A nanobody against the peptide chaperone PqqD

The surface this nanobody covers on PqqD, the pyrroloquinoline quinone biosynthesis peptide chaperone from Acidianus, is mostly helical, with a short strand along one side. Aromatic and aliphatic side chains lie there among several acidic ones.

The target sequence: MSFFNIKNKVKLRKEKNGTVLFDIENEKVYVLNSTAEEIINKIKEGKSLEEIIKELKEEYQDPENKIEDDVRKFIDNLREAGILVDSK

The starting nanobody: QVQLQESGGGLVQAGGSLRLSCAASGSSSFLYRMGWYRQAPGKQRELVAVIERGDTKYADSVKGRFTISRDNAKNTVYLQMDSLRPEDTAVYYCNAEAFGSLVSGYWGQGTQVTVSS

Structure prediction before any mutation:
């Protein structure tokens, strides 16, 4: 079971063109597409990586089974950027 | 990287039809959303149609005349354009979004559609 937290100095703001993620400490701005926002929201709800993958695979037809790798890559990118940290 | 290739544009008389195609290649990610935008000379690029999760959305100006569809196995999106009008004249761009991305949006180079009266 893999759980993550968003660091306190990271802020999200809904905008016309998507959700903007502000990393105040590193002075970086990211624009999340809707599925990236879904992943972030499920993390904020306290869901495990395995639960997130399962739920998203139920919401989308994924005949080539790409969603798991996409979610893992997205989370790894956020961990490398210092936006997500592992938790219990 | 994802590459998008549009085809099917051309010159057509008002009232006619065209079918645009856009094939996506080079993607290791799930393209969860694909769509069509258009830009007439001197105007801003505008949404024409989008398909996501099998759901479709259309600009008001094209509802009932244009139909978007998608072949997921081929990563190809289509735009059937019926009852064409001179105001539909524009460059039509294919757009795709990859699942779970911090860097949004892939765009094709565009295909010209010209509707003569």
């Amino acid at each position: 079971m893999s759980f993550f937290n968003i660091k306190n100095k990271v802020k999200l703001r809904k905008e016309k063109n998507g959700t903007v993620l502000f990393d105040i400490e590193n002075e970086k701005v990211y624009v999340l597409n809707s599925t990236a926002e879904e992943i972030i929201n499920k993390i904020k709800e306290g869901k495990s990586l395995e639960e997130i993958i399962k739920e998203l695979k139920e919401e989308y037809q994924d005949p080539e089974n790409k969603i798991e790798d996409d979610v893992r890559k997205f989370i790894d990118n956020l961990r490398e950027a210092g936006i997500l940290v592992d938790s219990k | 990287q994802v590459q998008l290739q549009e085809s099917g544009g051309g010159l057509v008389q008002a009232g006619g039809s065209l079918r645009l195609s856009c094939a996506a290649s080079g993607s290791s990610s799930f393209l969860y959303r694909m769509g069509w935008y258009r830009q007439a000379p001197g105007k801003q690029r505008e949404l024409v149609a989008v398909i996501e999760r099998g759901d479709t959305k259309y600009a008001d100006s094209v509802k009932g005349r244009f139909t978007i569809s998608r072949d997921n196995a081929k990563n190809t999106v289509y735009l059937q354009m019926d009852s064409l009008r001179p105001e539909d004249t524009a460059v039509y761009y294919c757009n795709a979004e990859a699942f779970g991305s911090l860097v949004s949006g892939y765009w094709g180079q565009g295909t010209q559609v010209t509707v003569s009266s």

Numbering runs sequentially along each chain, without an antibody scheme. The binder's CDR1 lies near target Tyr60, Ile67 and Asp70, and CDR2 reaches target Glu38 and Glu59. CDR3 runs across the helices to the strand carrying target Tyr30.

Nothing here is measured; both structures and binding effects are computational predictions. Each trial mutates the best binder so far, the incumbent, and is judged against it.

Trial 1 makes Ser29→Glu in CDR1, and the modelled interaction gets weaker. The serine hydrogen-bonds to target Asp70, whereas the mutant cannot be placed reliably on the target. A carboxylate facing another carboxylate is a plausible cause, as is the extra length. The starting design remains the incumbent.

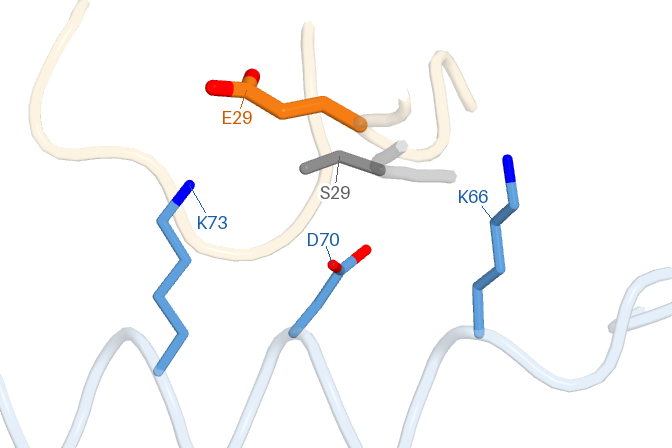
Ser29→Glu near target Lys66, Asp70 and Lys73, with the old side chain gray, the new one orange and target residues blue. Each close-up shows one of several predicted models, with close polar atoms joined by dashes; the discussion ignores those that don't recur across predictions.

Trial 2 tries Gly100→Glu in CDR3, which is inferior by the score and is dropped. The glycine backbone hydrogen-bonds to target Thr35, and with glutamate no dependable binding mode emerges. A long, charged side chain probably fits poorly where the loop runs so close to the target.

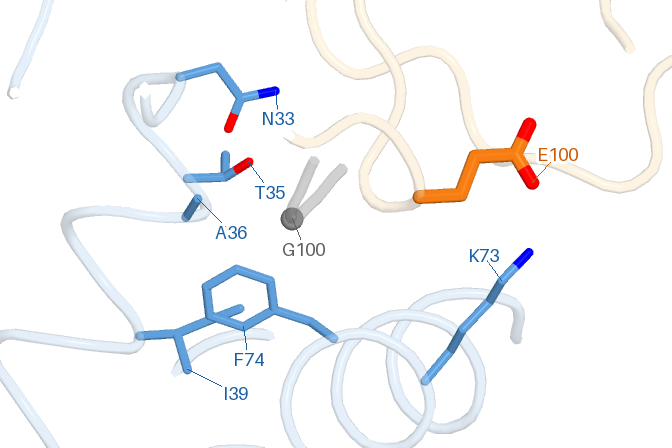
Gly100→Glu laid onto the earlier design's pose, near target Thr35, Ala36, Ile39 and Phe74.

Trial 3 combines Phe30→Ala with Arg53→Leu, and the modelled interaction weakens. Binder Phe30 rests against target Tyr60, Gln61 and Ile67, while binder Arg53 forms salt bridges with target Glu38 and Glu59 and a hydrogen bond with Tyr60. The mutant has no well-defined placement and is discarded. Losing either the ring or the charge could be responsible.

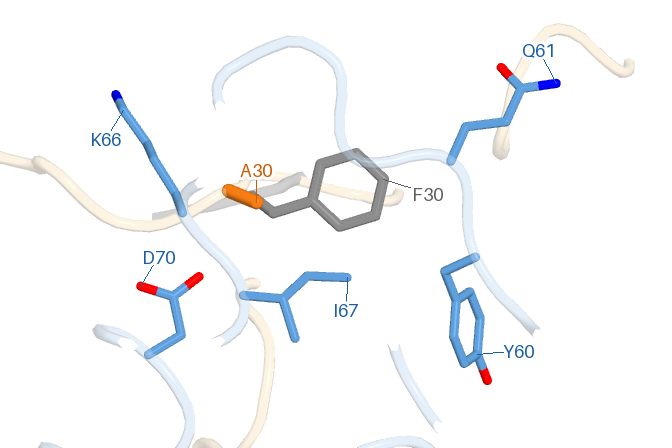
Phe30→Ala beside target Tyr60, Gln61, Ile67 and Asp70.

In trial 4, Leu102→Val leaves the modelled interaction about the same. Leucine contacts target Tyr30, Phe74 and Leu78, while the shorter valine settles against Val31 and Leu32 on the target's strand, and binder Phe30 picks up target Asp62. One set of nonpolar contacts seems to replace another. The incumbent keeps leucine.

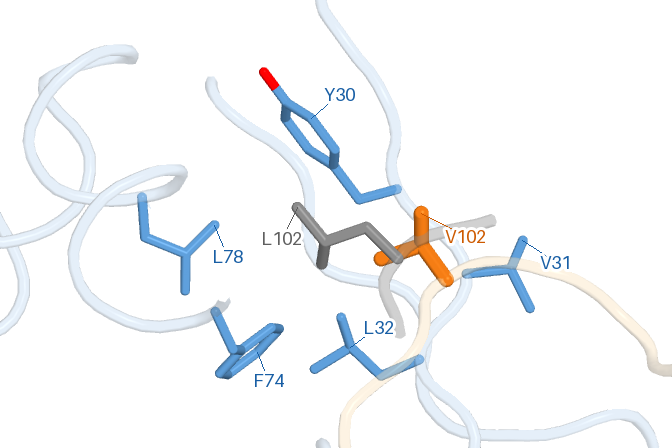
Leu102→Val among target Tyr30, Val31, Leu32, Phe74 and Leu78.

Trial 5 makes Arg53→Lys in CDR2, and the modelled interaction gets stronger. Lysine keeps the salt bridge to target Glu59 and still lies against Tyr60, but gives up the bridge to Glu38 and the hydrogen bond to Tyr60. Binder Phe30 again gains target Asp62. These contacts do not readily explain the improvement, though the slimmer cation may simply fit more easily. This mutant becomes the incumbent.

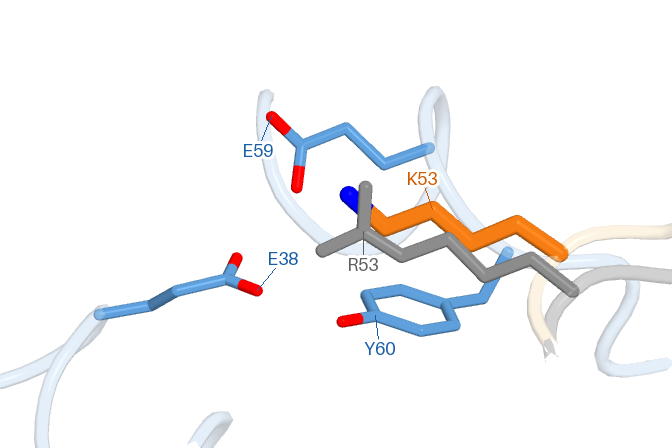
Arg53→Lys with target Glu38, Glu59 and Tyr60.

Trial 6, Glu52→Val, is about level with the incumbent by the score and is not kept. The glutamate sits near the like charge of target Glu38, and valine makes no lasting contact. Removing that possible repulsion appears to offer little by itself.

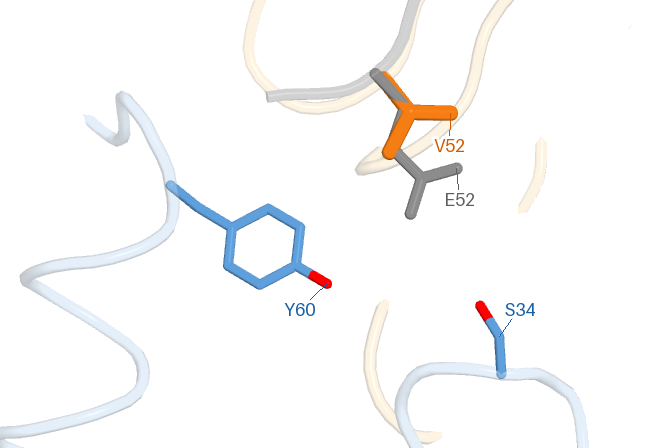
Glu52→Val near target Ser34 and Tyr60.

With Leu102→Trp in trial 7, the modelled interaction is essentially unchanged. In this incumbent, leucine touches target Tyr30, Leu32 and Phe74. The indole keeps these and adds Asn77 and Leu78, so the patch seems to accept bulk without rewarding it. Leucine stays.

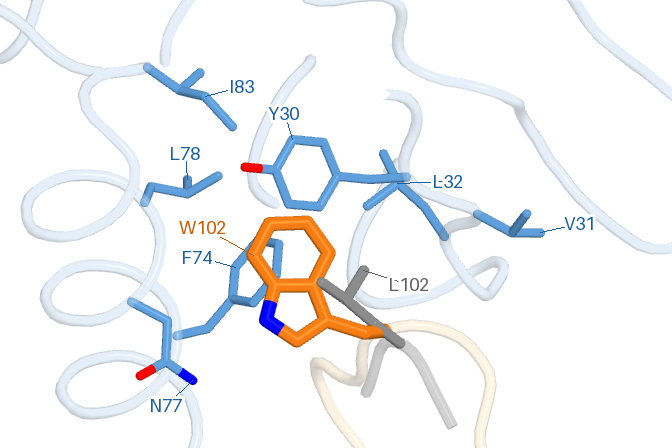
Leu102→Trp among target Tyr30, Leu32, Phe74, Asn77 and Leu78.

Trial 8 pairs Tyr32→Gln with Ser101→His, and the result is far inferior by the score. Binder Tyr32 lies over target Asn33, Thr35 and Tyr60 and hydrogen-bonds to Ser34, while binder Ser101 only grazes target Val31, Asn33 and Ala36. The mutant finds no convincing position and is dropped. Lost aromatic packing, crowding by histidine or both could account for this.

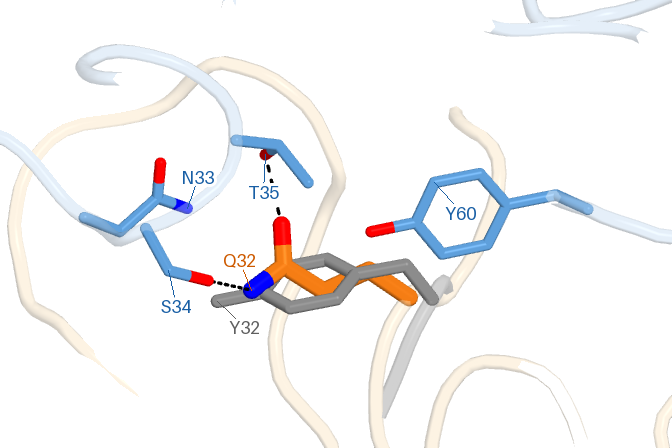
Tyr32→Gln beside target Asn33, Ser34, Thr35 and Tyr60.

Trial 9 introduces Ser29→Arg, and the modelled interaction gets weaker. The hydrogen bond to target Asp70 becomes a salt bridge, and binder Phe99 gains target Val71, so the contacts alone would suggest the opposite. Since long side chains of either charge lose here, small size may matter more than charge. Serine stays.

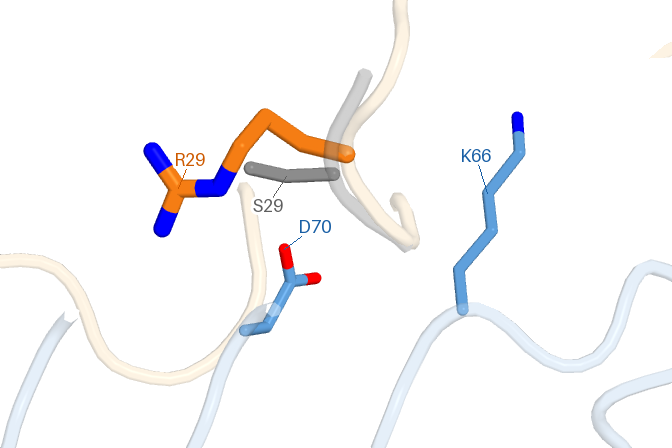
Ser29→Arg with target Lys66 and Asp70.

Trial 10 combines Glu52→Val with Gly100→Ala, and the pair is superior by the score. Valine removes the charge near target Glu38 and just brushes Tyr60. Alanine preserves the backbone hydrogen bond to target Thr35 and sets its methyl group against Phe74. Because the valine alone makes no difference in trial 6, alanine is the likelier source of the gain, although the two may cooperate. Both are carried forward.

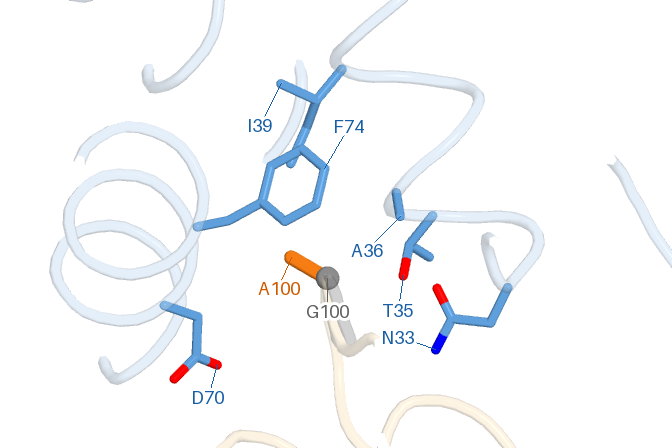
Gly100→Ala near target Thr35, Ala36, Ile39 and Phe74.

Trial 11 makes Ala100→Gly together with Leu102→Ile, which weakens the modelled interaction. Glycine keeps the bond to target Thr35 but loses Phe74. Isoleucine trades leucine's contacts with target Tyr30, Leu32 and Phe74 for a glancing one with Val31. Both mutations thin the nonpolar packing, so their effects cannot be separated, and neither is kept.

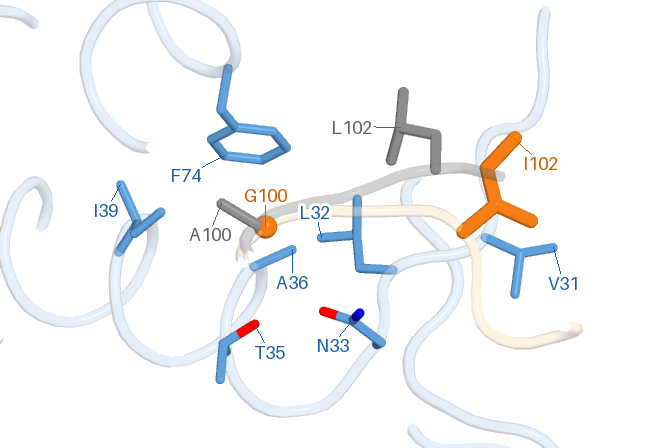
Ala100→Gly and Leu102→Ile with target Val31, Leu32, Thr35 and Phe74.

In trial 12, Phe99→Tyr makes the modelled interaction much weaker. The phenyl ring nestles among target Thr35, Leu56, Tyr60, Ile67 and Asp70, and the tyrosine mutant cannot be positioned with any confidence. The pocket probably lacks either room or a suitable partner for the added hydroxyl. The incumbent stands.

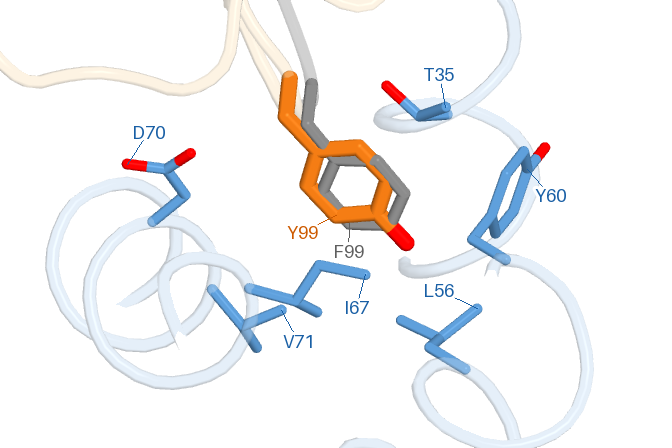
Phe99→Tyr among target Thr35, Leu56, Tyr60, Ile67, Asp70 and Val71.

Trial 13, Phe99→Leu with Ser101→Glu, is far inferior by the score and is discarded. No reliable complex is predicted. Leucine may underfill the space the ring occupies beside target Leu56 and Ile67, while glutamate brings bulk and charge where serine lightly meets target Asn33. Either could do the damage.

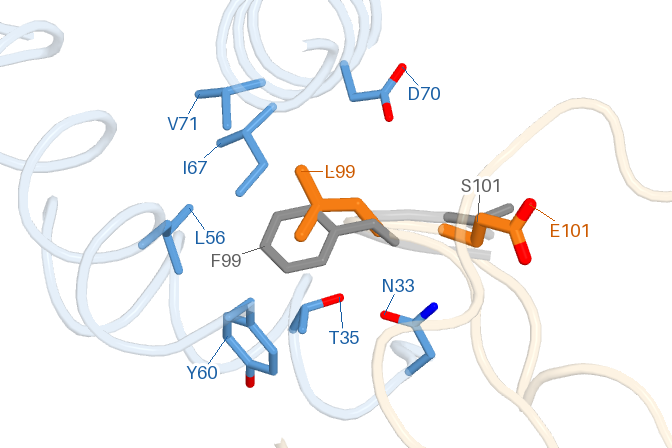
Phe99→Leu and Ser101→Glu near target Asn33, Thr35, Leu56, Tyr60 and Ile67.

Trial 14 makes Lys53→Ile, and the modelled interaction weakens sharply. The incumbent's lysine lies along target Glu59 and Tyr60, whereas the mutant has no settled pose. A branched hydrocarbon presumably suits this acidic edge less well than a flexible cation, which would also fit the leucine in trial 3. Lysine is retained.

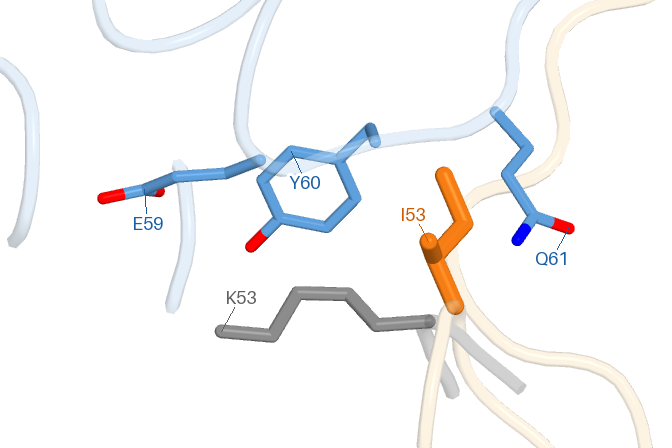
Lys53→Ile laid onto the earlier design's pose, beside target Glu59, Tyr60 and Gln61.

Trial 15 pairs Ser27→Gly with Glu97→Met and is inferior by the score. The serine's backbone hydrogen bond to target Lys66 disappears, as does the glutamate's faint contact with target Asn33, and neither replacement engages the target steadily. Altered loop flexibility or shape may contribute, but the cause is unresolved. Both are dropped.

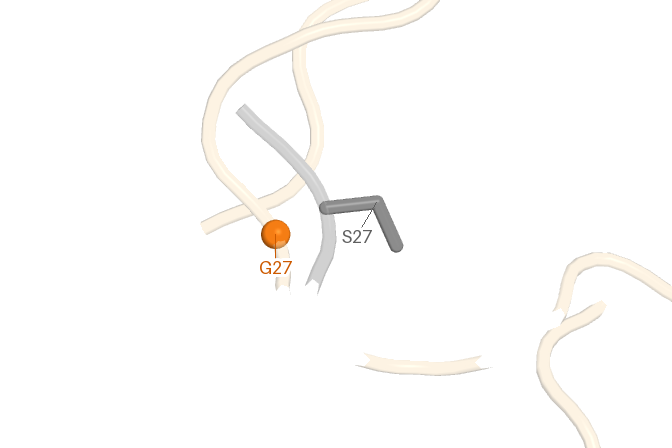
Ser27→Gly, with no target residue close enough to be drawn.

With Phe99→His in trial 16, the modelled interaction gets much weaker. The packing against target Leu56, Tyr60 and Ile67 gives way to an uncertain placement. Histidine is aromatic but smaller and more polar, which suggests that a flat ring is not enough. Phenylalanine stays.

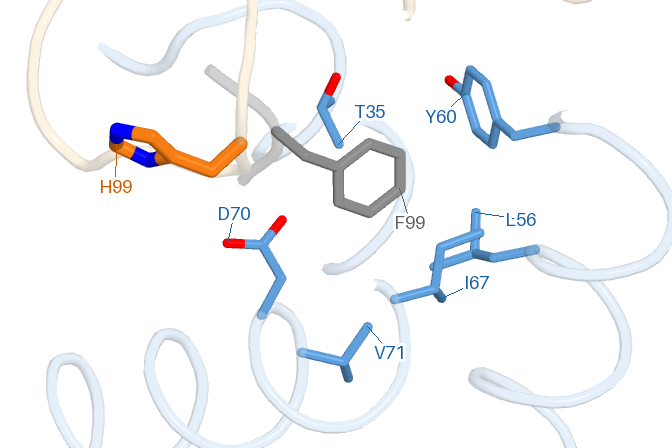
Phe99→His among target Thr35, Leu56, Tyr60 and Ile67.

Trial 17 combines Phe99→Trp with Ala100→Arg, and by the score it is greatly inferior. In the incumbent these residues fill the pocket and touch target Phe74, respectively, while the mutant yields no trustworthy arrangement. Enlarging both neighbours probably overcrowds the site, though neither can be blamed alone. The incumbent is unchanged.

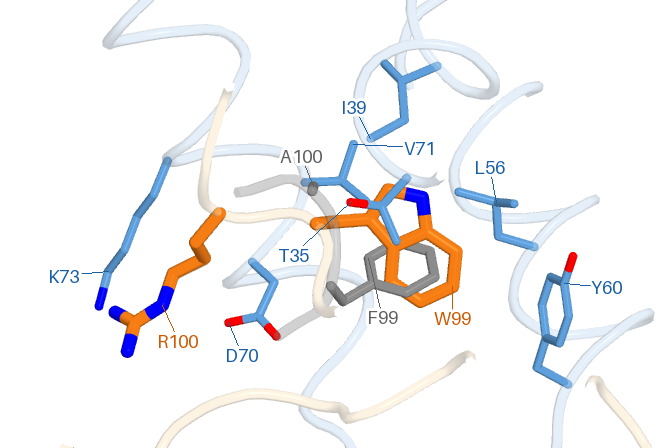
Phe99→Trp and Ala100→Arg near target Thr35, Ile39, Leu56, Tyr60, Asp70 and Lys73.

Trial 18 makes Ser28→Gly and Phe99→Ile, giving a far weaker modelled interaction. The serine only skims target Lys66, Asp70 and Lys73, whereas the phenylalanine is well packed. The mutant cannot be docked convincingly and is set aside. Earlier single mutations make the lost ring the likelier cause, but a looser CDR1 may add to it.

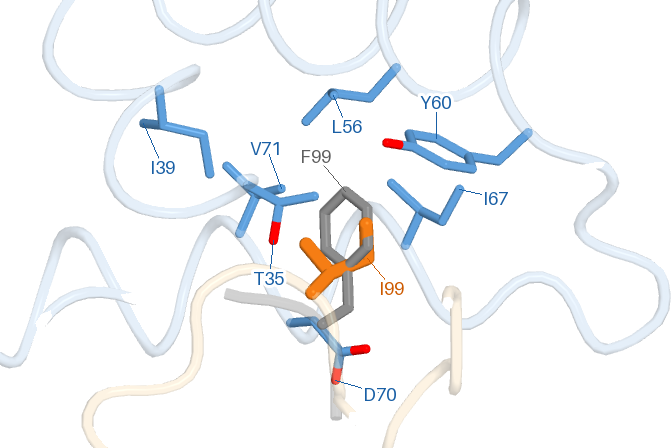
Phe99→Ile among target Thr35, Ile39, Leu56, Tyr60 and Ile67.

Trial 19 introduces Ser104→Pro in CDR3, and the modelled interaction gets stronger. Neither residue holds a contact with the target, yet the interface shifts. Binder Phe30 leaves target Tyr60 and Gln61 for Pro63 and Lys66, binder framework Asn72 meets target Glu64, and binder Ser27 loses its backbone bond to target Lys66. Proline restricts the backbone, so it may act indirectly by shaping CDR3 and adjusting how the nanobody sits. The mutation is kept.

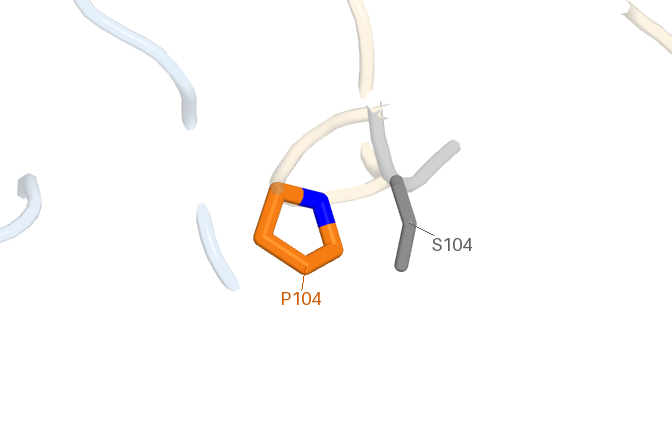
Ser104→Pro, with no target residue near enough to be drawn.

That design is the best of the run, carrying Glu52→Val, Arg53→Lys, Gly100→Ala and Ser104→Pro. It is far superior to the start by the score, and its interface is predicted with moderate confidence.

The final sequence: QVQLQESGGGLVQAGGSLRLSCAASGSSSFLYRMGWYRQAPGKQRELVAVIVKGDTKYADSVKGRFTISRDNAKNTVYLQMDSLRPEDTAVYYCNAEAFASLVPGYWGQGTQVTVSS

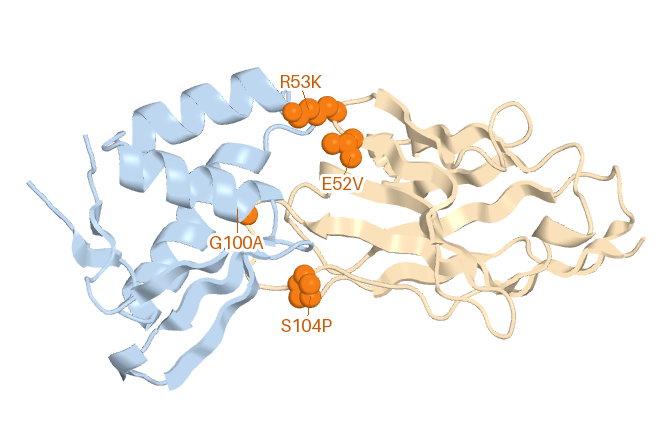
The whole final complex, with the target pale blue, the binder pale orange and side chains that differ from the start as orange spheres.

The predictions favor a binder built around Phe99, seated among target Thr35, Leu56, Tyr60, Ile67 and Asp70. Tyrosine and histidine each do much worse there, as do the double mutants containing leucine, isoleucine or tryptophan. The neighbouring CDR3 backbone hydrogen-bonds to target Asn33 and Thr35, and small side chains appear to suit this stretch, with binder Ala100 against target Phe74 and serine at 101. Every variant with a large or charged residue at either position loses. Binder position 102 is more forgiving, with leucine, valine and tryptophan about equal on the nonpolar patch around target Leu32.

Around that core, the predictions favor a small hydrogen-bonding residue at binder position 29, facing target Asp70, over a long charged one. At binder position 53 they prefer lysine beside target Glu59 and Tyr60, and disfavor a branched hydrophobe. The binder's aromatic Phe30 and Tyr32 look worth keeping, although each is changed only alongside another mutation. Proline at binder position 104 improves predicted binding without a steady contact of its own, which suggests that loop shape matters too, whereas an added salt bridge or a broader contact is no guarantee of a stronger modelled interaction.